The site on the DUF177 domain-containing protein from a Flavobacteriales bacterium posed a problem of mixed chemistry. Acidic loop residues shared the surface with helices bearing aromatic, aliphatic and charged side chains, so a binder had to cover nonpolar groups without stranding charges away from water. Structures and changes in binding were all computed, and none was measured experimentally.

Target sequence: MPIRSEHTIAFSGLKDGRHDFHYAVGAPFFQDRSDEEVHDADLRVTVELDKSPSMLVTLIHVSGTVQVDCDHCNTPLDFPLEGDQRQIFRFTGQDPNGDDEEIVGLDPHAHEVDLGHYIYECVRLALPIRRVHAPGQCDPEVELSDEPASPNEDTDAPDPRWKALEALKDQRS

Starting binder sequence: SRLMKRRLKEMKDVVKFVRERGLGEELYQGVRFQYLAFKKYFEKFEAGEISYAELYNYSEMFANAIYALLLKYIASLQ

The starting design was a three-helix minibinder of 78 residues. Its first helix touched the target's acidic loop around D99 and E101 and the target helix carrying W162 and L165. Its second helix faced target H117, E121 and L125, while its third met target I129, R161 and W162. Each variant was made from, and compared with, the reference, meaning the best design up to that point. All edits were in the binder.

## Variant 1: F33E

F33E ranked far lower than the starting design and was discarded. The phenylalanine, on helix 2, had rested against target E121, R124 and L125, whereas the variant could not be placed reliably on the target. Glutamate probably both removed nonpolar packing and brought a repelling charge close to E121.

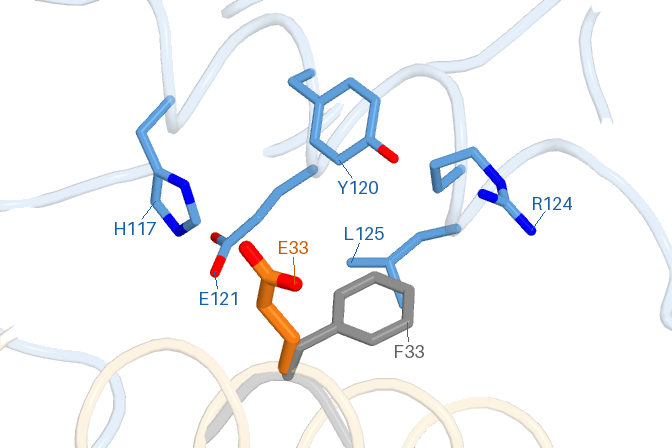
F33E is overlaid on the earlier design's pose, with the old side chain gray, the new one orange and target H117, Y120, E121, R124 and L125 blue. Throughout, dashed lines are the polar contacts of just the one model drawn; the text goes by what most predictions agree on, which may be fewer bonds.

## Variant 2: R21A

R21A was predicted to be neutral, and the reference stood. The helix 1 arginine had hydrogen-bonded to the backbone of target L168 and K169 while lying near the like-charged R172. Alanine simply packed against R172, so relief of repulsion may have offset the lost bonds.

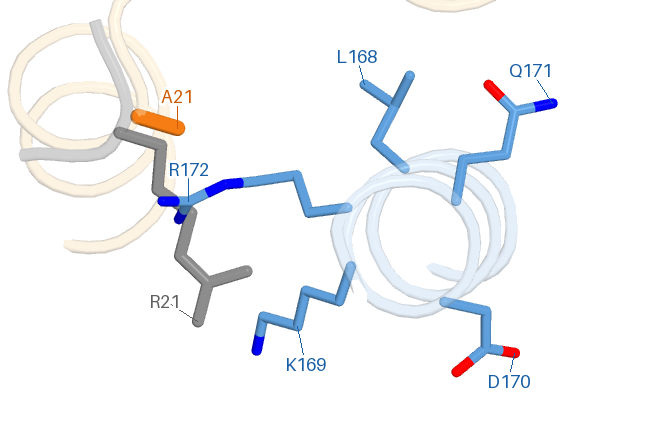
R21A is shown with target L168, K169 and R172.

## Variant 3: Y58M

Computed binding was essentially unchanged by Y58M, which was not kept. Both tyrosine and methionine lay against target I129 from helix 3, suggesting that this contact relied on nonpolar surface and did not require a ring.

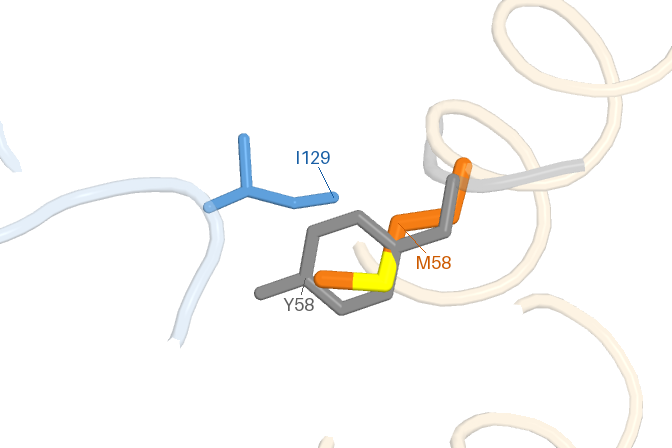
Y58M is shown beside target I129.

## Variant 4: Y67A

Y67A ranked level with the reference and was set aside. On helix 3, tyrosine had covered target R161 and A164, while alanine reached only R161. The ring appeared dispensable, although a new salt bridge between binder R7 and target D159 may have compensated.

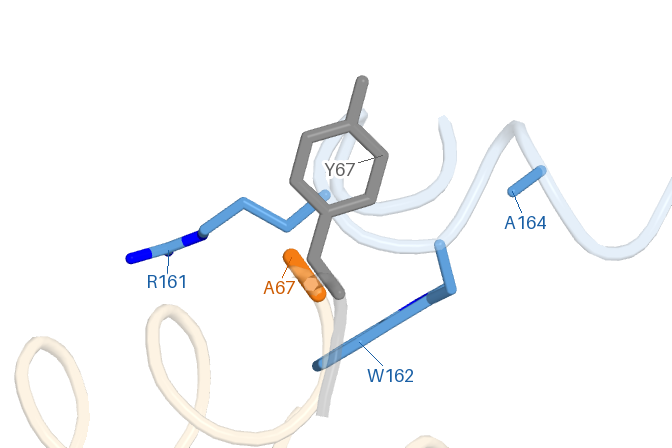
Y67A appears with target R161, W162 and A164.

## Variant 5: K16E

K16E was predicted to impair binding and was rejected. The helix 1 lysine had formed a salt bridge with target D99, and after the charge reversal no dependable binding geometry emerged. Repulsion from the target's acidic loop was the likely cause.

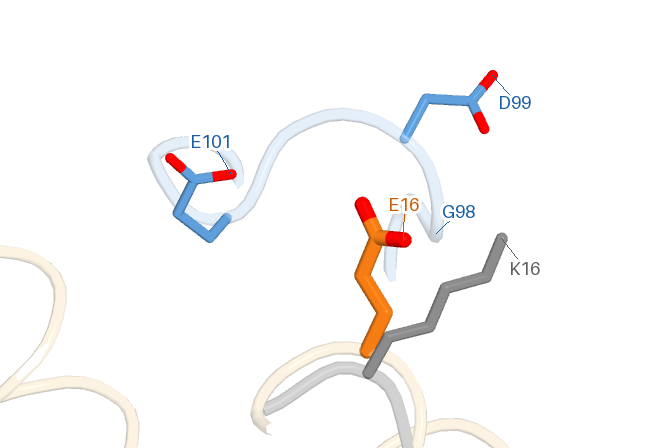
K16E is drawn with target G98, D99 and E101.

## Variant 6: L36K

Computed binding went up with L36K, and this variant became the reference. Leucine on helix 2 had only leaned against target E102. Lysine formed a salt bridge with it and also packed against target E121 and L125. Its amine and long hydrocarbon stem plausibly suited a patch that was both acidic and partly nonpolar. Nearby contacts shifted too, with binder R19 trading its salt bridge to target E101 for a hydrogen bond to the D100 backbone.

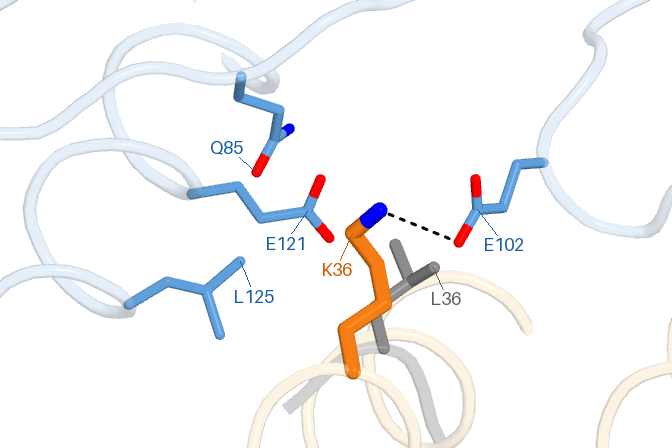
L36K is shown among target Q85, E102, E121 and L125.

## Variant 7: V14P

V14P ranked lower than the L36K reference and was dropped. Proline kept valine's contacts with target W162 and L165, but binder E10 lost its hydrogen bond and packing with W162. Lacking an amide hydrogen, proline may have distorted helix 1 and displaced that neighbor one turn away.

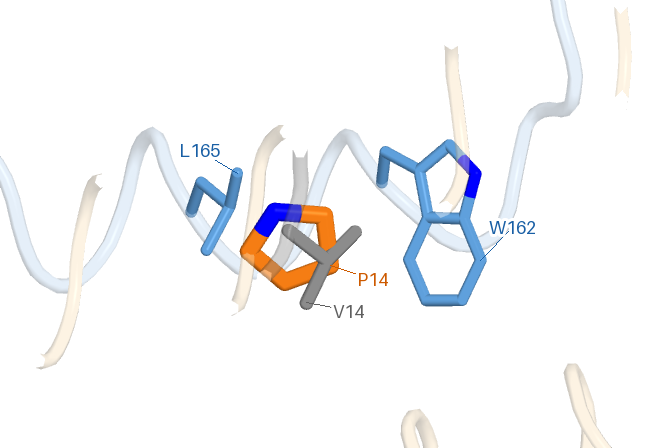
V14P appears beside target W162 and L165.

## Variant 8: R32I

R32I was predicted to be deleterious, so arginine stayed. From helix 2 it had made a salt bridge with target E121 and hydrogen bonds to Q87 and the E102 backbone. Isoleucine merely touched target E101, and its inability to sustain that polar network probably explained the decline.

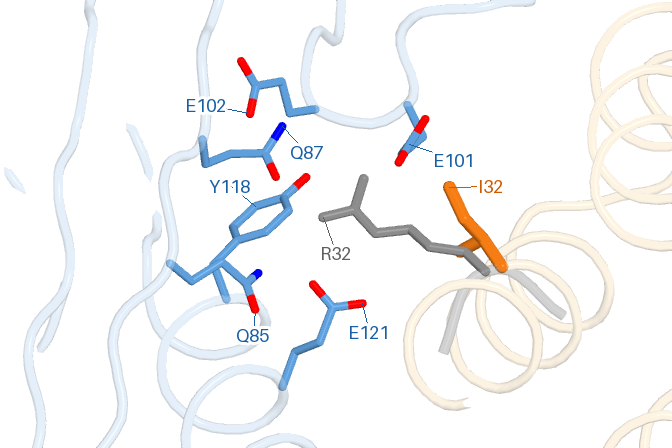
R32I is shown with target Q87, E101, E102 and E121.

## Variant 9: R19P

R19P left computed binding about the same and was not adopted. Arginine had hydrogen-bonded to the backbone of target D100 and lain against E101, whereas proline only grazed N97. Those contacts seemed expendable, and proline may have been easier to accommodate near the end of helix 1 than at position 14.

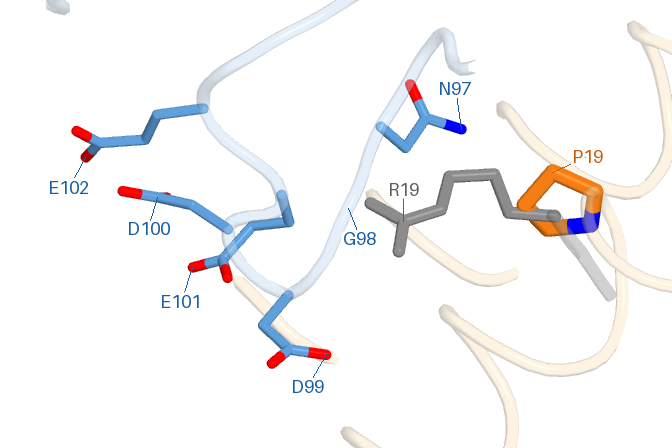
R19P is drawn with target residues N97 to E102.

## Variant 10: M11Y

The prediction for M11Y was neutral, leaving the reference in place. Methionine on helix 1 had scarcely reached target W162, and tyrosine packed against it more fully. The contacts did not explain why this brought no gain.

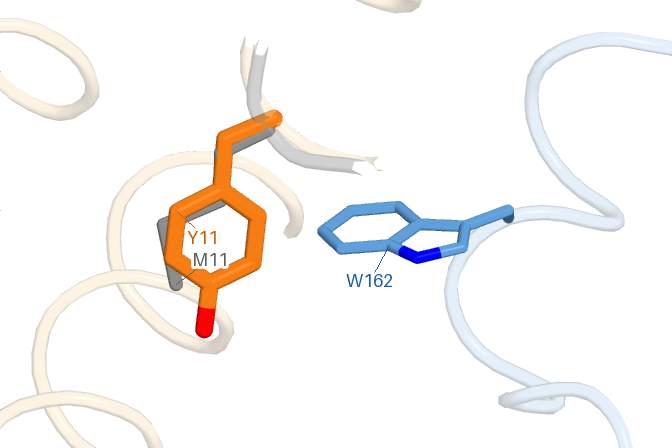
M11Y is shown beside target W162.

## Variant 11: R32A

With R32A, computed binding went down, and the edit was discarded. Alanine held no persistent contact with the target, forfeiting arginine's bonds to Q87, E121 and the E102 backbone. Since small and bulky nonpolar replacements both ranked lower, arginine's charge and hydrogen bonding were probably what mattered.

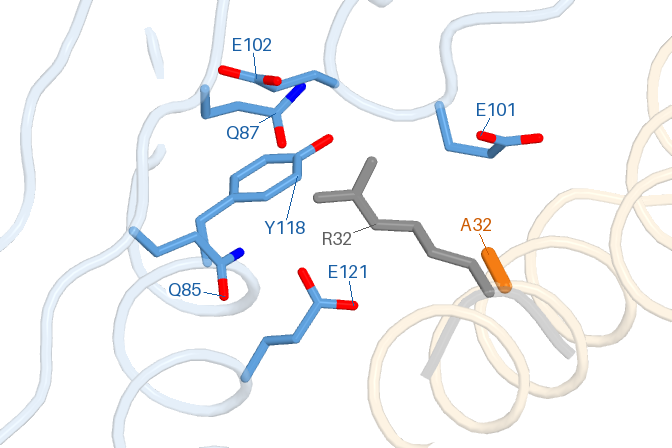
R32A appears with target Q87, E101, E102 and E121.

## Variant 12: Y41H

Y41H was predicted to be strongly deleterious and was rejected. The helix 2 tyrosine had both packed against target I129 and hydrogen-bonded to its backbone. Histidine preserved only the packing, presumably being too short to replace the phenolic hydroxyl. Binder K12 and R19 also lost contacts with target E101, so the penalty may have included a wider shift.

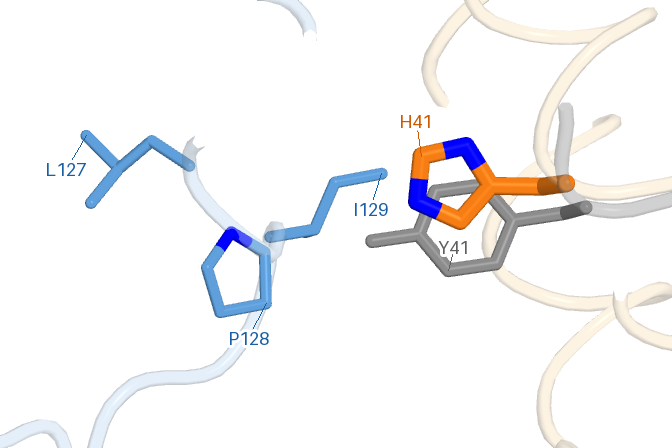
Y41H is shown with target L127, P128 and I129.

## Variant 13: K16E

K16E, this time made in the L36K background, ranked far lower and was not retained. The salt bridge to target D99 again gave way to a complex with no reliable arrangement, supporting the inference that the acidic loop disfavored an approaching carboxylate.

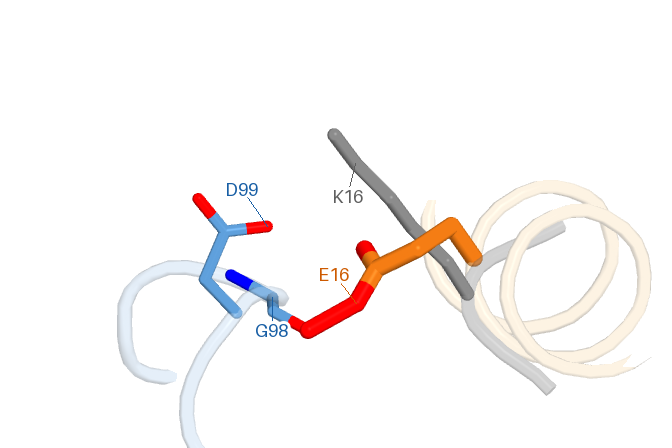
K16E is drawn beside target G98 and D99.

## Variant 14: V14I

V14I was predicted to improve binding, making L36K+V14I the reference. Isoleucine met the same target residues as valine, W162 and L165, while binder K39 gained a salt bridge to target E102. The extra carbon may have filled the hydrophobic patch better, and isoleucine, unlike proline, would have left the helical hydrogen bonds intact.

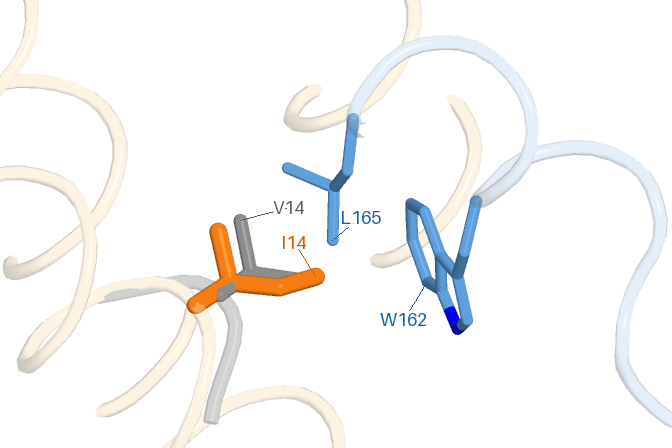
V14I is shown with target W162 and L165.

## Variant 15: Q29F

Q29F ranked far higher, and L36K+V14I+Q29F became the reference. Glutamine on helix 2 had packed against target H117 alone, whereas phenylalanine engaged both H117 and Y118. An aromatic ring probably covered these side chains better, at a smaller desolvation cost than an amide. Elsewhere, binder R7 gained a salt bridge with target D159, and binder R19 moved from target D100 toward V104.

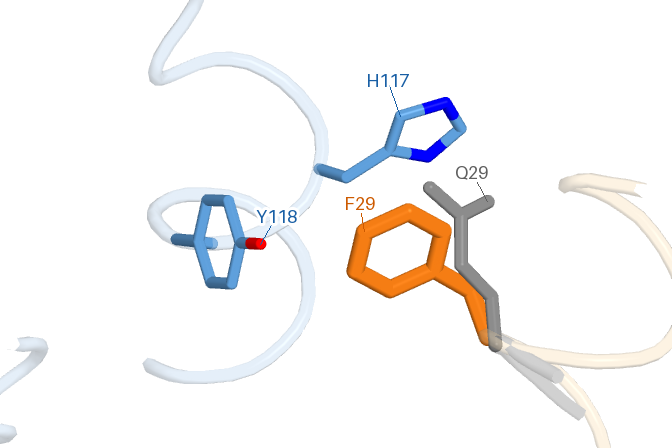
Q29F appears with target H117 and Y118.

## Variant 16: L70I

L70I made no appreciable difference to computed binding and was left out. Leucine on helix 3 had only brushed target W162, A164 and L168, while isoleucine settled against A164 and L165. Either isomer seemed adequate, though a closer approach of binder E60 to the like-charged target D159 may have cancelled a packing gain.

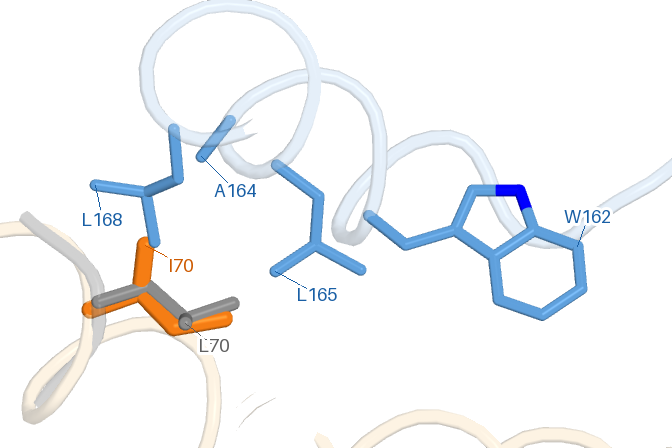
L70I is drawn among target W162, A164, L165 and L168.

## Variant 17: F33Y

F33Y ranked alongside the reference, which kept phenylalanine. Both rings lay against target R124 and L125, and the hydroxyl found no evident partner. Together with F33E, this suggested that the position tolerated added polarity when an uncharged ring remained.

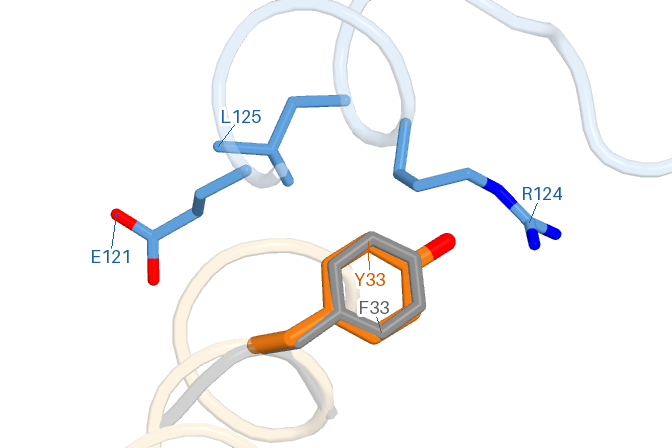
F33Y is shown with target E121, R124 and L125.

## Variant 18: R19N

R19N was predicted to be neutral and was not carried forward. Arginine had by now been packing against target V104 and hydrogen-bonding to the G105 backbone, while asparagine made no lasting contact. As with proline, losing the arginine's interactions appeared to cost little.

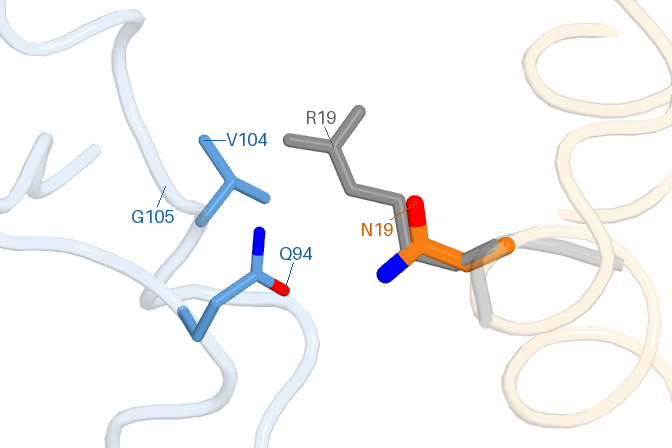
R19N appears with target Q94, V104 and G105.

## The resulting interface

The best design overall was L36K+V14I+Q29F, which ranked far higher than the start and had a confidently predicted interface.

Final binder sequence: SRLMKRRLKEMKDIVKFVRERGLGEELYFGVRFQYKAFKKYFEKFEAGEISYAELYNYSEMFANAIYALLLKYIASLQ

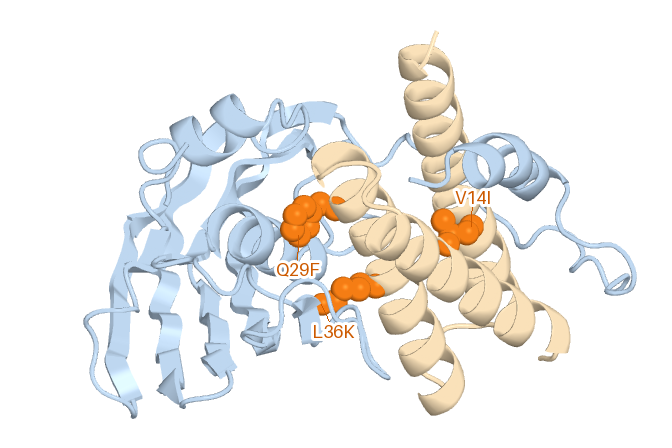
The whole final complex is shown with the target pale blue, the binder pale orange and the side chains changed by V14I, Q29F and L36K as orange spheres.

The predictions favored a binder whose second helix combined aromatic packing with positive charge. Binder F29 covered target H117 and Y118, a phenylalanine or tyrosine at position 33 covered target R124 and L125, and binder Y41 reached the backbone of target I129. Long cationic side chains were preferred at positions 32 and 36. In the final model both formed salt bridges with target E121, with R32 also hydrogen-bonding to target Q87 and K36 to target Q85. On helix 1, isoleucine was the best residue tried at position 14, against target W162 and L165.

Binder positions 11, 19, 21, 58, 67 and 70 accepted the replacements tried with little predicted effect. The changes to avoid, according to the predictions, were glutamate at positions 16 or 33 near the target's acidic residues, proline at 14, a nonpolar residue at 32, and shortening Y41 to histidine.